# Fitting a minibinder to the strands of a Pirellulaceae protein

A binding site built from β-strands poses two chemical problems at once. Its exposed backbone groups need hydrogen-bond partners in the proper geometry, while the hydrophobic, polar and charged side chains around them each need suitable neighbours. The site considered here belongs to a gamma-butyrobetaine hydroxylase-like N-terminal domain-containing protein from Pirellulaceae, and its partner was a 66-residue minibinder. All structures and outcomes described here were predicted by a model, and none was measured.

Target sequence: MSAQPTALSLLPDGRLRIDWSDQTVRVYKPRDLRDASPDALTREKKSHQAEKPASQLTILSPAEMAPITIKGMNPVGHYAYQIVFSDGHDSGIYRYEYLYELGEPYEA

Starting binder sequence: SLITIRHEVFTKDDGTNVVGFVARDEDGNEDKVQFFEIEDANSRRLIRRARRRFRRALRRRLAANQ

Structure prediction before any mutation:
Amino acid sequence: MSAQPTALSLLPDGRLRIDWSDQTVRVYKPRDLRDASPDALTREKKSHQAEKPASQLTILSPAEMAPITIKGMNPVGHYAYQIVFSDGHDSGIYRYEYLYELGEPYEA
Amino acid sequence: SLITIRHEVFTKDDGTNVVGFVARDEDGNEDKVQFFEIEDANSRRLIRRARRRFRRALRRRLAANQ
């Protein structure tokens, strides 16, 4: 009943394209997927950032500013994907419903 | 179950060459996707090396799902 992925591909601009079973196409910026990772480590990192509002003087290192790309996706059961990112992060399990909601409609 | 493997080679807008591999099961569902950056989009050797890495990762997944 809920939409399921039918095709996965990378666009030339580096965004992830997912074709869904309801015949919609959605696109995802890798950085947005990485920031929305549902794993405990990403959640903890966001919580600490919210608790440290003040330092405008902190300069991000080149590694922290590096582009995020998607290296691969592994299905988990028939309900989710594990996504592997260029920074080595692979602990996020994205349920299909969550991926669908995160996506932006692709301009047909 | 039958698994088919397909690949596509393309160049991103920033000039990066990528080969993507997709495994599909007999029901047509995509099982595993993996993207490799390669220095030469026309190199059969680089594509074969990437395919071997993809096949190894796929076999590990299938064995773990027994």

In the starting model, binder strand 3 paired with the target through backbone hydrogen bonds, from Val33 to target Met73 and from Phe35 to target Lys71. Binder strand 1 and the following loop lay against target Leu10 and Pro12, and the helix reached target Asn74 and Pro75. Each variant was made from, and compared with, the best design up to that point, called the current lead.

## Around the binder's sheet

The mutation D31L replaced binder Asp31, a strand 3 residue that only grazed target Pro75. Predicted binding was much stronger, and the variant became the current lead. Leu31 made equally little contact, but neighbouring binder Glu30 gained packing against target Leu8 and a hydrogen bond to target Tyr81. Removing a charge beside the nonpolar proline ring may have let this region settle more favourably.

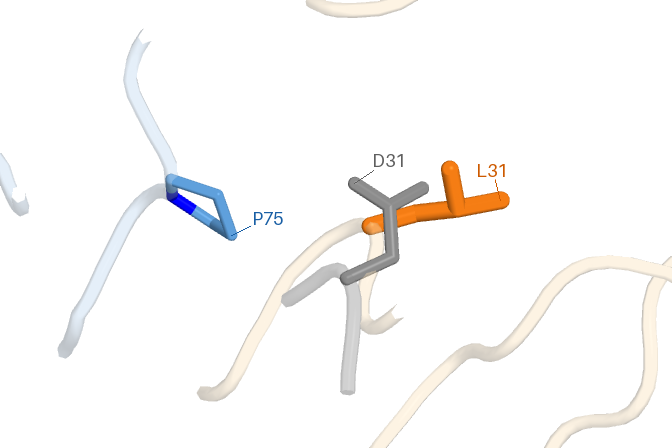
D31L beside target Pro75, with the old side chain in gray, the new one in orange and target residues in blue. The close-ups each come from a single predicted structure, whose polar contacts are dashed; the text goes by what most predictions agree on, which may be fewer bonds.

On binder strand 1, Lys12 rested against target Pro12, and K12F exchanged it for an aromatic residue. This variant was predicted to bind far worse and was dropped. No reliable bound arrangement emerged, so contacts could not explain the loss. A rigid ring may fit poorly where a flexible lysine can adapt.

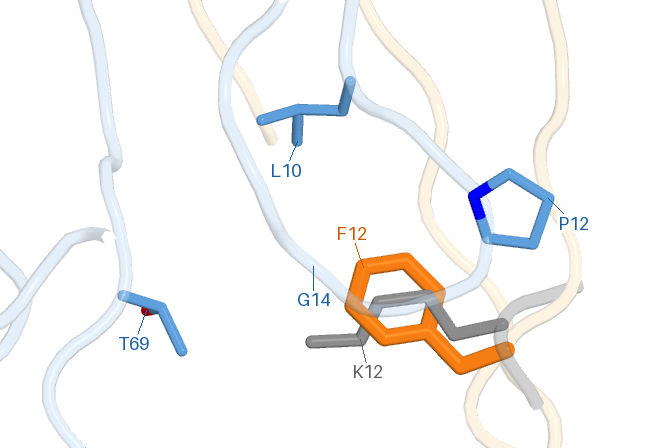
K12F overlaid on the current lead's pose, near target Leu10, Pro12, Gly14 and Thr69.

The E30W mutation altered the binder loop before strand 3, where Glu30 touched target Leu8 and hydrogen-bonded to target Tyr81. Predicted binding became much weaker, so glutamate stayed. Trp30 lay against target Ala7 and Leu8 without the hydrogen bond, and binder Val33 lost its own contact with Leu8. The bulky indole probably disturbed the adjoining strand.

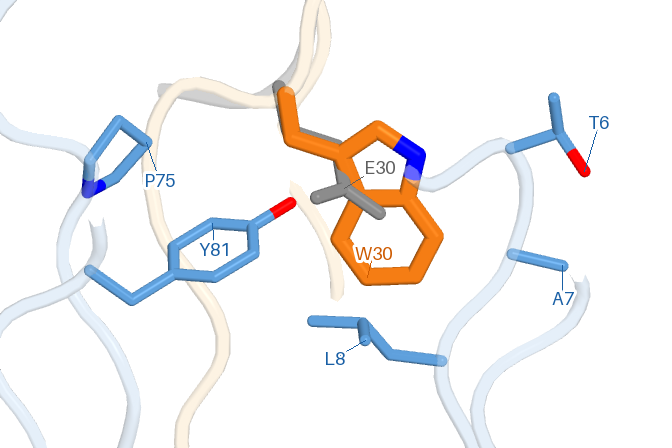
E30W with target Thr6, Ala7, Leu8, Pro75 and Tyr81.

Binder Val18, on strand 2, was just within reach of target Leu10, and V18I enlarged it by one carbon. Predicted binding was essentially unchanged, and valine was retained. Ile18 found no consistent target contact, suggesting that the extra carbon added nothing to the interface.

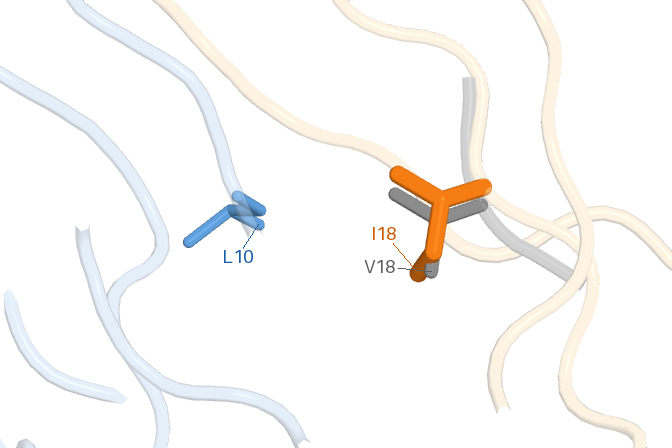
V18I beside target Leu10.

## Along strand 3

Besides pairing through its backbone, binder Phe35 nestled against target Leu10, Ile70 and Lys71. Shrinking it with F35V made predicted binding far weaker, and the current lead stood. The variant could not be placed on the target with confidence. Valine is hydrophobic and suits strands, but it was probably too short to cover this patch.

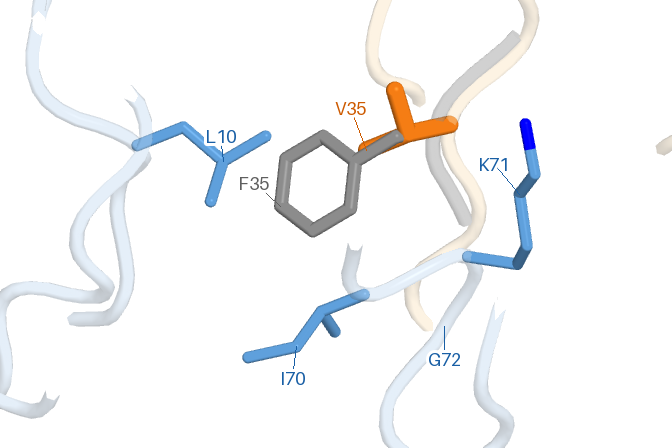
F35V overlaid on the current lead's pose, with target Leu10, Ile70, Lys71 and Gly72.

Farther along the strand, binder Glu37 formed a salt bridge with target Lys71, and E37K reversed its charge. Predicted to bind much worse, the variant was set aside. Its bound position was uncertain, but replacing an attractive pair with two positive charges was a plausible cause.

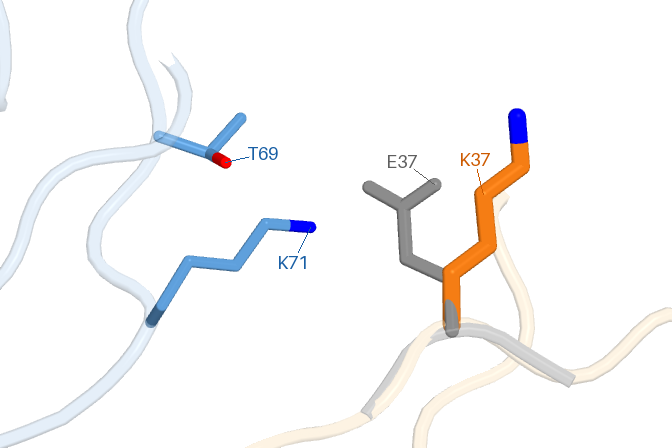
E37K superimposed on the current lead's pose, near target Thr69 and Lys71.

The E37Q mutation kept the shape of the same salt-bridging glutamate while turning its carboxylate into a neutral amide. Predicted binding was again far weaker, and Glu37 remained. No dependable complex was obtained. Because glutamine would not repel target Lys71, losing the negative charge appeared to be damaging in itself.

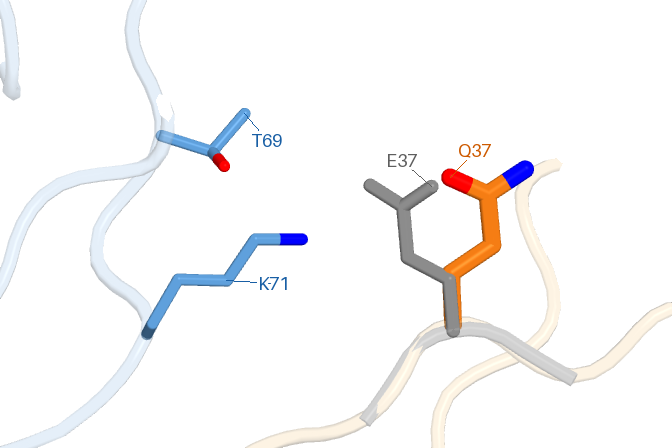
E37Q overlaid on the current lead's pose, near target Thr69 and Lys71.

With L31E, an acidic residue took the place of binder Leu31, which lightly brushed target Pro75. The variant was predicted to bind worse, so leucine was kept. Glu31 touched the proline just as lightly, leaving the difference unexplained by contacts. Both acids had now ranked below leucine, perhaps because a carboxylate here is costly to shield from water.

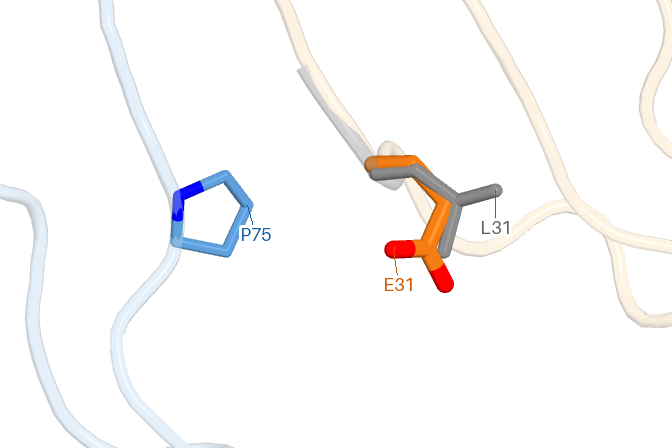
L31E beside target Pro75.

In E37M, binder Glu37, the ionic partner of target Lys71, became a flexible, nonpolar methionine. The result was much weaker predicted binding, and the mutation was discarded. The model gave no trustworthy placement. All three replacements at this position lacked a negative charge, which pointed to the ion pair as the likely missing feature.

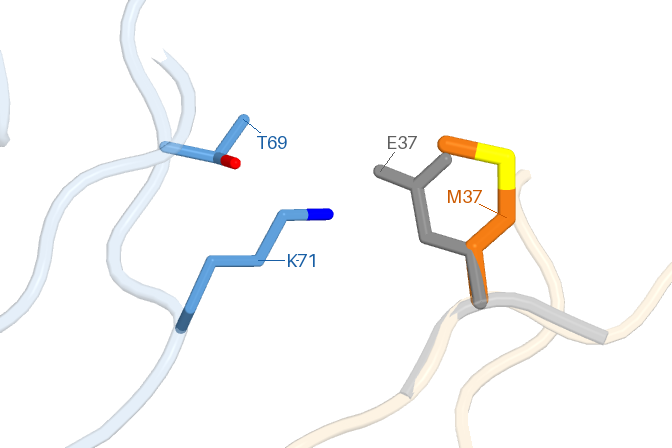
E37M laid over the current lead's pose, near target Thr69 and Lys71.

Binder Lys32 hydrogen-bonded to target Asn74, and K32T substituted a short, branched alcohol. Predicted binding was weaker, so lysine stayed. Thr32 still bonded to Asn74 and added a hydrogen bond to the backbone of target Met73, but binder Glu30 lost its bond to target Tyr81. The local gain may have been outweighed by a shift nearby or by the loss of lysine's reach and charge.

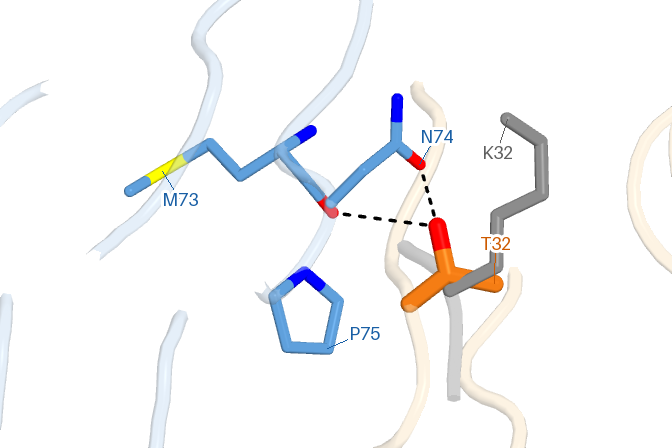
K32T with target Met73, Asn74 and Pro75.

The F35Q mutation put a polar amide where the ring of binder Phe35 met target Leu10, Ile70 and Lys71. This variant was predicted to bind far worse and went no further. Its position on the target was unresolved. Together with the valine result, this suggested that the patch needed both size and hydrophobicity.

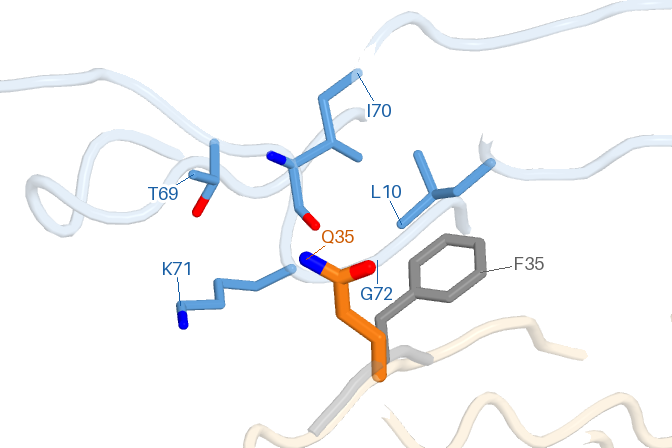
F35Q overlaid on the current lead's pose, with target Leu10, Thr69, Ile70, Lys71 and Gly72.

## Strand 1 and the helix

On strand 1, binder Phe10 leaned on target Leu10, and F10V reduced it to valine. Predicted binding was far stronger, making this variant, with D31L and F10V, the current lead. Val10 now met target Pro12, binder Val18 engaged target Leu10, and binder Val33 packed against target Met73. Meanwhile, binder Glu30 and Phe35 lost contact with target Leu8 and Leu10, respectively. The smaller, strand-favouring residue probably allowed the sheet to reseat itself.

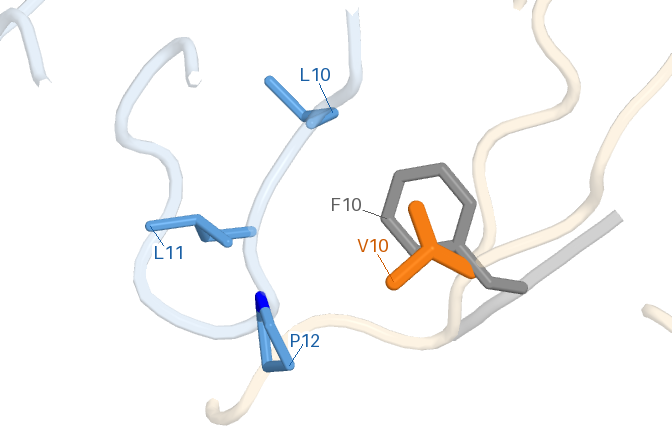
F10V with target Leu10, Leu11 and Pro12.

From the helix, binder Arg61 lay along target Asn74 and hydrogen-bonded to the backbone of target Pro75. The R61F variant was predicted to bind much worse and was not kept. Phe61 preserved the Asn74 contact but could not donate the hydrogen bond, a likely reason for the decline. Elsewhere, binder Phe35 regained target Leu10, while binder Val33 lost its packing against target Met73.

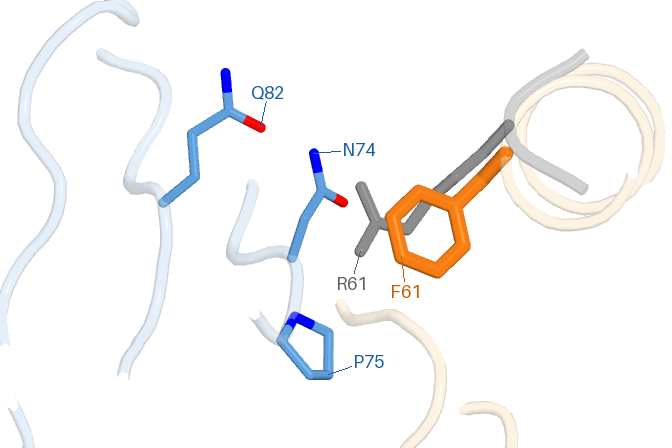
R61F with target Asn74, Pro75 and Gln82.

The K12Y mutation placed a phenol on strand 1, where binder Lys12 still touched target Pro12. Predicted binding weakened sharply, and lysine was retained. Tyr12 spread across target Leu10, Pro12 and Gly14, and Leu10 exchanged its contact with binder Val18 for one with binder Phe35. Both aromatic residues had fared poorly here, suggesting that a ring disrupted the surrounding fit even when it touched more of the target.

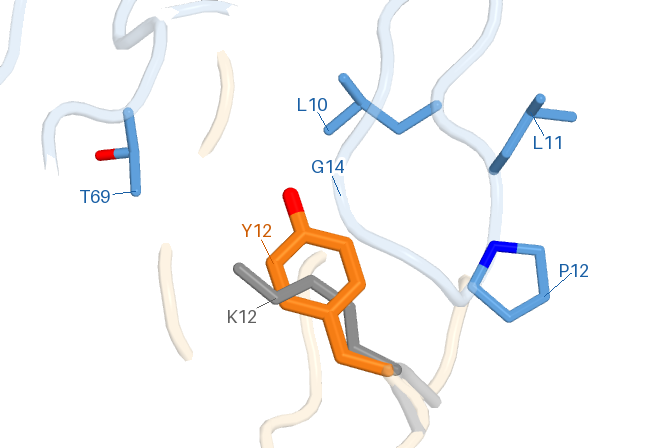
K12Y with target Leu10, Leu11, Pro12, Gly14 and Thr69.

In R61N, a short polar residue replaced the binder arginine that spanned target Asn74 and Pro75. Much weaker predicted binding left the current lead in place. Asn61 hydrogen-bonded to Asn74 but not to the Pro75 backbone. Phenylalanine had lost that same bond, so the position appeared to need a donor with long reach.

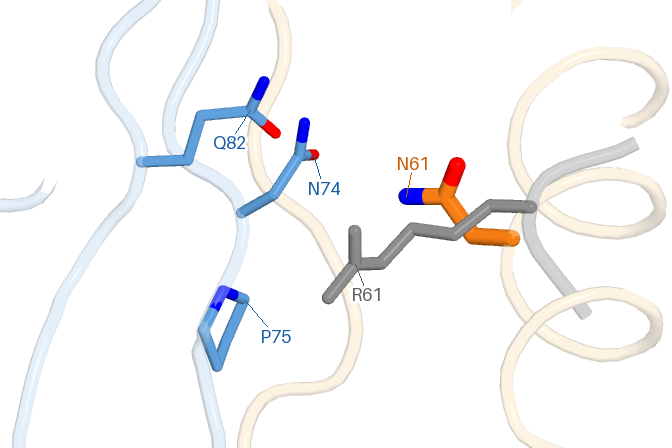
R61N with target Asn74, Pro75 and Gln82.

## The entrance to strand 3

Binder Leu31, still at the fringe of target Pro75, was shortened by L31V. The variant was predicted to bind about as well, and leucine stayed. Val31 likewise only skimmed the proline, and binder Phe35 lost its packing against target Lys71 at no evident cost. Nonpolar character seemed to matter more at position 31 than exact shape.

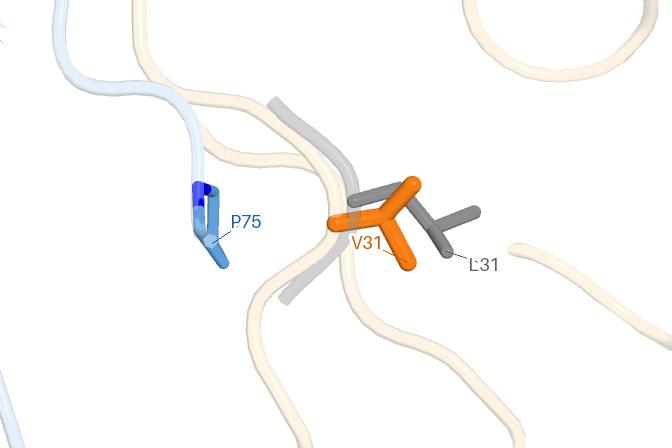
L31V beside target Pro75.

In the adjacent loop, binder Glu30 retained only its hydrogen bond to target Tyr81, and E30I replaced it with a branched hydrocarbon. Predicted binding was stronger, and the variant became the current lead. Ile30 gave up the hydrogen bond and settled against target Leu8. Binder Phe35 shifted its packing from target Lys71 to Leu10, and binder Val33 ceased packing against target Met73. Isoleucine probably covered Leu8 without the crowding caused by tryptophan.

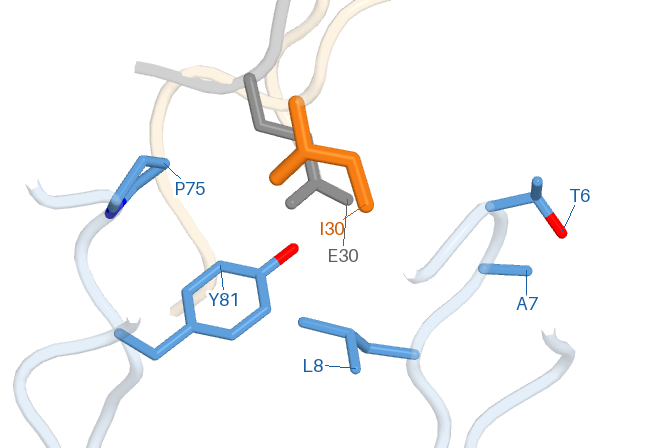
E30I with target Thr6, Ala7, Leu8, Pro75 and Tyr81.

## The interface as a whole

The best design overall carried D31L, F10V and E30I. Its interface was modelled with confidence, and it was predicted to bind far better than the starting binder.

Final binder sequence: SLITIRHEVVTKDDGTNVVGFVARDEDGNILKVQFFEIEDANSRRLIRRARRRFRRALRRRLAANQ

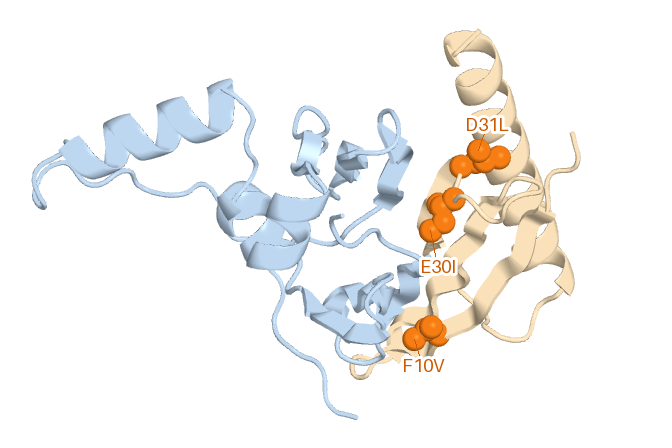
The final complex, with the target in pale blue, the binder in pale orange and side chains that differ from the start as orange spheres.

The predictions favoured a binder held by backbone hydrogen bonds from Val33, Phe35 and Asp13 to target Met73, Lys71 and Pro12, respectively. Binder Arg24 also bonded to the backbone of target Thr6, although its contribution was untested. For packing, they favoured a large hydrophobic ring at binder position 35 against target Leu10 and Ile70, a small branched residue at 10 against target Pro12, and aliphatic residues at 18, 30 and 31 near target Leu10, Leu8 and Pro75.

Among the binder's charged residues, the predictions favoured Arg61 reaching the backbone of target Pro75, Lys32 beside target Asn74, and a flexible Lys12 against target Pro12. Binder Glu37 outperformed every replacement tried, although its salt bridge to target Lys71 was not among the final model's contacts. The changes to avoid, by these predictions, were aromatic bulk at binder positions 10, 12 and 30, an acid at 31, a small or polar residue at 35, and removal of the charged side chains at 32, 37 and 61.